Mutating a minibinder against a Parabacteroides BT-3987-like N-terminal domain-containing protein

Target sequence: MKHFIYTIFVCLFVLTGCDNEEPGYGYKDPVVYFSRAGILETKITGSEIPVSVYCSGNPDRGSVTASAAVERSLYDSFTGKSEYQLVPEGFYTASSWTVDIPKKEQIGIFNIPIQASVLGKGKYVLPLKLTDSSPFELLKDKDILYLTFVIE

Starting binder: SENQEFFKKLVDEGDYFKSKDEIKKRVEKLKSEEEVEAFKQLFEQIIEPKLEQDEKNPEYAKEFLNFVKQLIKKALKRFQ

A model of the two together, with the target as the first chain:
Amino acid sequence: MKHFIYTIFVCLFVLTGCDNEEPGYGYKDPVVYFSRAGILETKITGSEIPVSVYCSGNPDRGSVTASAAVERSLYDSFTGKSEYQLVPEGFYTASSWTVDIPKKEQIGIFNIPIQASVLGKGKYVLPLKLTDSSPFELLKDKDILYLTFVIE
Amino acid sequence: SENQEFFKKLVDEGDYFKSKDEIKKRVEKLKSEEEVEAFKQLFEQIIEPKLEQDEKNPEYAKEFLNFVKQLIKKALKRFQ
């Protein structure tokens, strides 16, 4: 919040905290991004891993479609590559998704089907990318998600 | 899964405090450490990001997050 208060104790501004602007990144238009973008330590709990995609803004903005994919080339720029190895391709049985966020909803979820048995002991990463969204733009600072796994 | 749809609806409706009893019932029905971890994973993916961004009721959001985290911690302990 860029508002600035010089009153003795209490500042009364019409726009404090009730601004229609979305909380993320100073943009007024809705943007689409991974809810947990960045590096996310992930425990394998079954045959699927759920991933959440968020669209900012008033839910009445209408429906949103996003595309997500495994992007193995992101491993080259992953800051943890000295510690984590890229998952083998046999670990996942699908590598791209269309994610729908219906009107009046804020989150879409896609599920990554996995085969945990292909991982031996070690540390692994599965890089994900949001590749497209419509009608609102991707937030480029939050369009990459590295899922990390520690297999004991 | 039915817990995935439950959490999605909860985010969309925003009735977090009315859902405490239902969340407790769902956690109590979990039958293995794997089921508890899956429930935890869905909560972390779906609910936590929305509540961390809640500008209207930040203290109530923190209280709800702590309530659920404690339920999950207790449930994990049952299987250890």

Every structure and every effect on binding here is a computational prediction, not a measurement.

Problem: The starting binder is the working design. Say what I46L/K50A does to its interaction with the target.

Solution: Nothing notable; the predicted interaction holds, and the mutant is not adopted. In a shifted pose, binder L46 keeps target I109 and adds target S52 and I107, while A50 loses lysine's hydrogen bond to target Q106. Gain and loss may cancel.

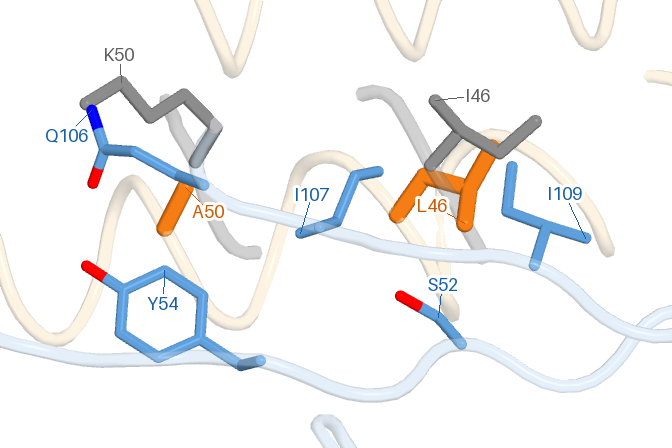
I46L/K50A, with old side chains gray, new ones orange, and target S52, Q106, I107 and I109 blue. Throughout, dashed lines are the polar contacts of just the one model drawn; the discussion ignores those that don't recur across predictions.

Problem: Does Q53I strengthen binding to the target?

Solution: No, predicted binding gets much weaker, and the binder cannot be placed reliably. Binder Q53, in helix 3, only grazes target Y33 and Y54, so its contacts do not explain the loss.

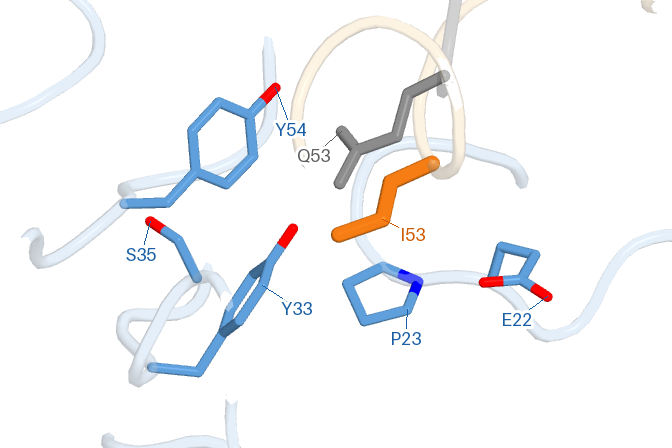
Q53I with target Y33, S35 and Y54.

Problem: Should Q45F be considered a gain-of-binding mutant?

Solution: No, it loses heavily in predicted binding and has no dependable pose. Binder Q45, in helix 3, rests against target P50 and V51 and hydrogen-bonds to the backbone of target S52. A phenyl ring cannot make that bond, which may explain the result.

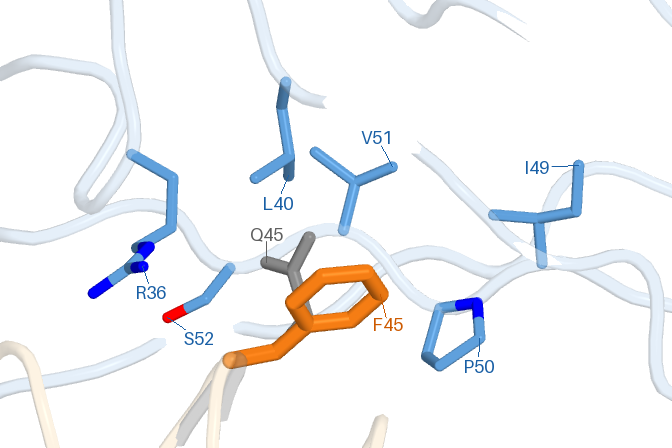
Q45F laid onto the earlier pose, with target P50, V51 and S52.

Problem: Say what V11A/Q41F does to the interaction.

Solution: It greatly loosens the modelled interaction, leaving the pose uncertain. Binder V11, in helix 1, touches target I107, while binder Q41, in helix 3, touches target P50 and hydrogen-bonds to the backbone of target K43. Shrinking the valine or replacing the amide could each be responsible.

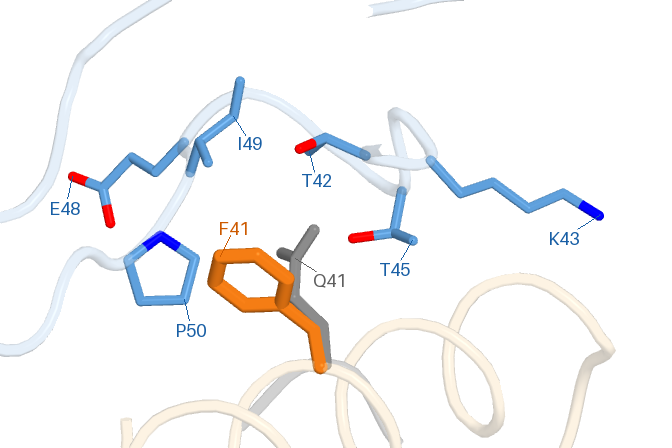
Q41F laid onto the earlier pose, with target K43 and P50.

Problem: Does D12N/I46M strengthen binding?

Solution: Yes, predicted binding is much stronger, and this becomes the working design. Binder N12, in helix 1, keeps the hydrogen bond to the backbone of target Q106 without placing a negative charge beside target E105. Binder M46, in helix 3, reaches target I107 as well as I109, and its backbone bonds to target Y54. Less repulsion and fuller packing are both plausible causes.

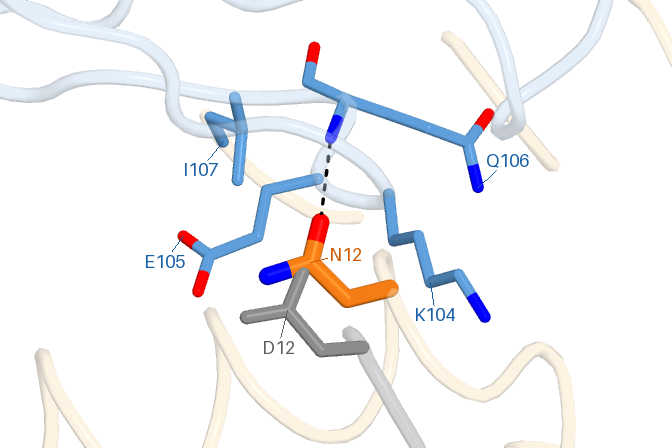
D12N with target E105, Q106 and I107.

Problem: Is Q41N/Q53M a gain-of-binding mutant?

Solution: No, computed binding falls sharply. Binder N41 still bonds to the backbone of target K43, and M53 trades a glancing touch on target Y33 for packing against Y54. Elsewhere, binder Q4 and V11 lose hydrogen bonds to target N111 and Q106, respectively. This pair alone cannot show which mutation matters.

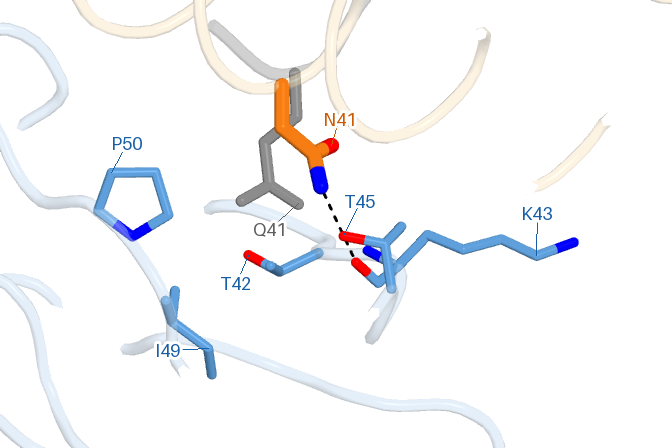
Q41N with target T42, K43 and P50.

Problem: Say what Q45W/M46Y does to the interaction.

Solution: It loosens the predicted interaction. Binder W45 lies against target P50, S52, I107 and I109 but lacks glutamine's hydrogen bonds to the target backbone. Binder Y46 retains only target I107. The pose shifts, perhaps to accommodate two bulky rings.

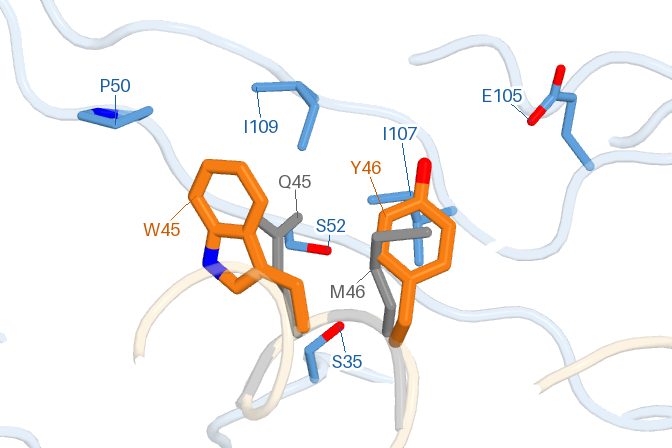
Q45W/M46Y, the old binder laid onto the new pose, with target P50, S52, I107 and I109.

Problem: Does Q4N strengthen binding?

Solution: No, expected binding is far weaker, and no reliable pose emerges. Binder Q4, in helix 1, leans on target I109 and hydrogen-bonds to target N111. Asparagine keeps the amide but is one carbon shorter, so it may not reach.

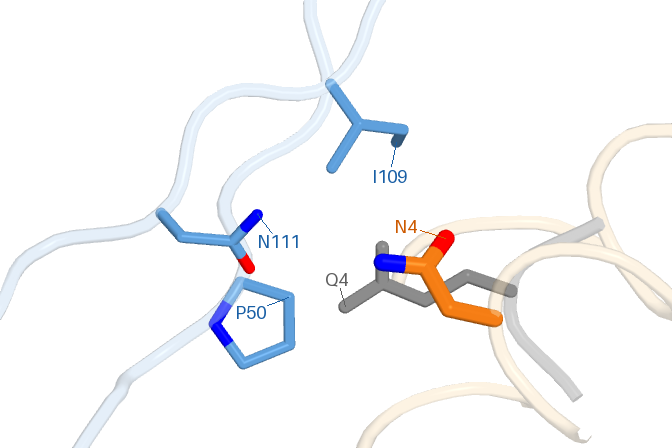
Q4N with target I109 and N111.

Problem: Should Q53M alone count as a gain-of-binding mutant?

Solution: No, it is predicted to be neutral and is not kept. Either side chain just brushes target Y33. Unbranched methionine may suit the helix better than beta-branched isoleucine, although Q53I was made in a different working design.

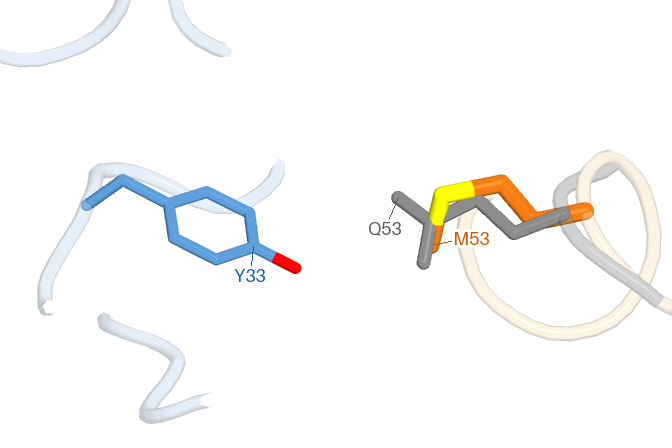
Q53M with target Y33.

Problem: Say what Q41N alone does to the interaction.

Solution: It greatly loosens the computed interaction, which points to Q41N as the costly half of Q41N/Q53M. The hydrogen bond to the backbone of target K43 survives, so the contacts offer no clear explanation. Glutamine's length may matter.

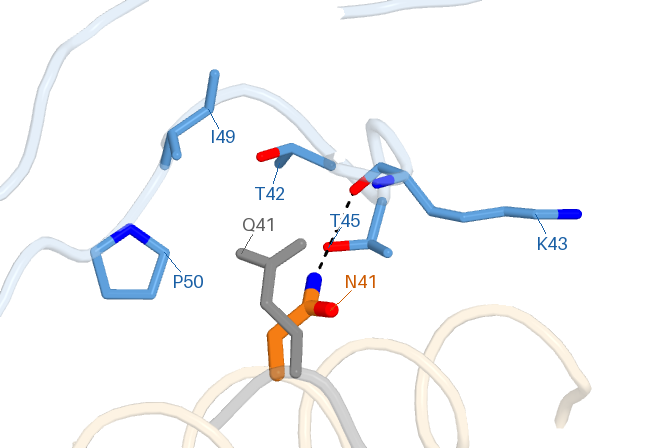
Q41N with target K43, T45 and P50.

Problem: Does P49Y strengthen binding?

Solution: No, modelled binding gets much weaker. Binder P49, in helix 3, nestles against target S35, R36 and Y54. Tyrosine keeps S35, meets target Y33 and hydrogen-bonds to target K142, but leaves R36 and Y54 as the pose shifts. Compact proline seems the better fit.

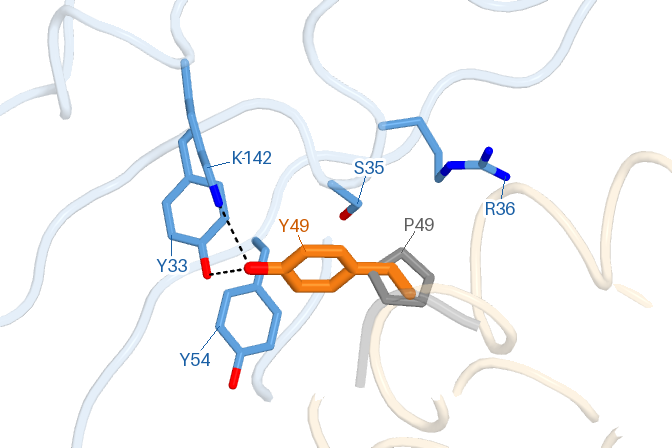
P49Y with target Y33, S35, R36, Y54 and K142.

Problem: Should K56E be considered a gain-of-binding mutant?

Solution: No, predicted binding is about the same, and K56 stays. This binder loop residue touches target K2, whereas glutamate finds no lasting partner. An opposite charge does not guarantee a salt bridge.

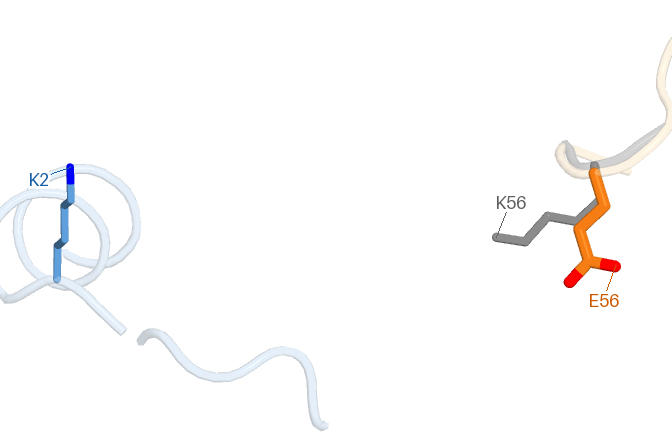
K56E with target K2.

Problem: Say what G14Y/E44W does to the interaction.

Solution: It loosens the modelled interaction. Binder loop position 14 has no stable target contact before or after. In helix 3, binder E44 bonds through its backbone to target R36, which W44 merely grazes. The pose shifts, and neither mutation can be singled out.

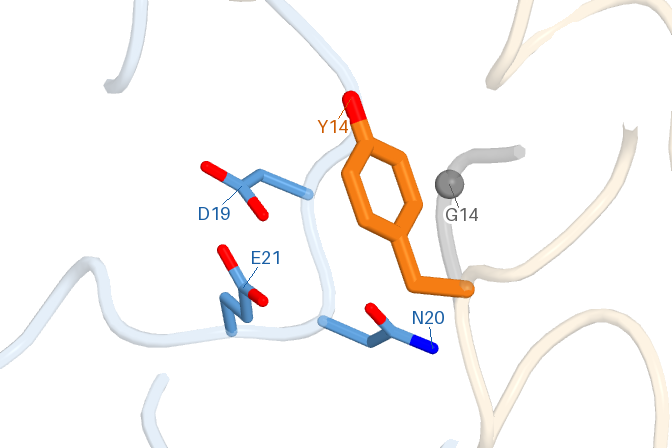
G14Y with target D19, N20 and E21.

Problem: Does M46S strengthen binding?

Solution: No, predicted binding gets weaker. Binder S46 hydrogen-bonds to target S52 but gives up the packing on target I107 and I109 and the backbone bond to target Y54. A small polar group probably covers those isoleucines poorly.

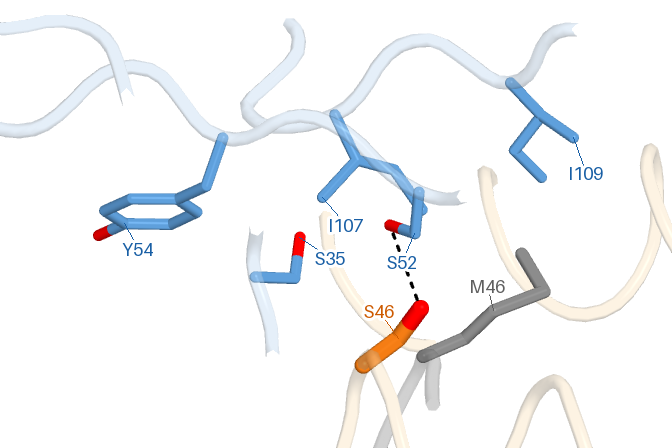
M46S with target S52, Y54, I107 and I109.

Problem: Is Y60K a gain-of-binding mutant?

Solution: Yes, it gains predicted binding and joins D12N/I46M in the working design. Binder position 60, in helix 4, makes no persistent target contact as either residue, so contacts do not account for the gain.

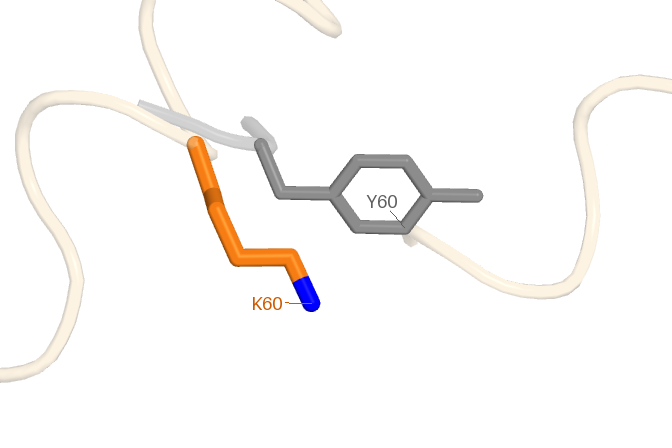
Y60K, with no target residue near enough to draw.

Problem: Say what K50L does to the interaction.

Solution: It greatly loosens the predicted interaction. Binder L50, in helix 3, still touches target Y54 but loses the hydrogen bond to target Q106, and binder V11 also lets go of Q106. Yet I46L/K50A removes that bond without evident cost, so the effect may depend on leucine itself or on the surrounding mutations.

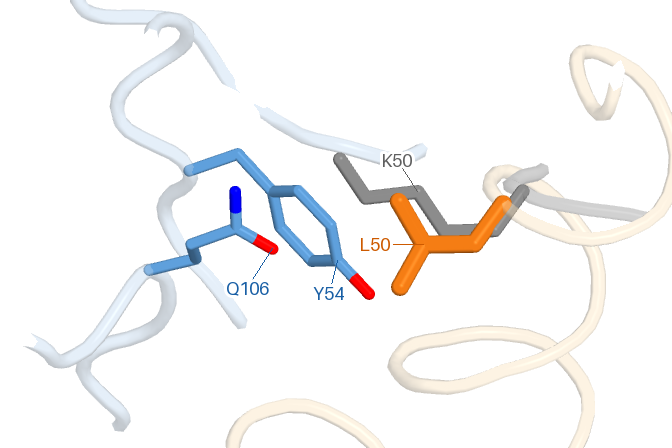
K50L with target Y54 and Q106.

The best design is D12N/I46M/Y60K, with a confidently modelled interface and far better predicted binding than the start: SENQEFFKKLVNEGDYFKSKDEIKKRVEKLKSEEEVEAFKQLFEQMIEPKLEQDEKNPEKAKEFLNFVKQLIKKALKRFQ

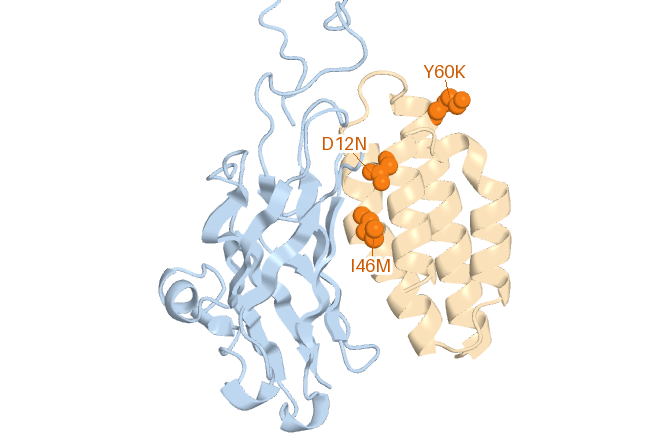
The final complex, target pale blue and binder pale orange, with N12, M46 and K60 as orange spheres.

The predictions favor a binder whose helices 1 and 3 cover target I107 and I109 and hydrogen-bond to the target backbone. Binder Q4, K8, V11 and M46 supply the cover, with a flexible hydrophobic side chain preferred over serine at 46. Glutamine is favored at binder 4, 41 and 45, proline at 49 and, in the final context, lysine at 50. Neutral N12 beside target E105 is favored together with M46, and lysine is favored at 60, away from the interface. Binder E48 and E52 form salt bridges with target R36, though neither is tested. The predictions argue against shortening Q4 or Q41, placing isoleucine at 53, or putting aromatic rings at 45 or 49.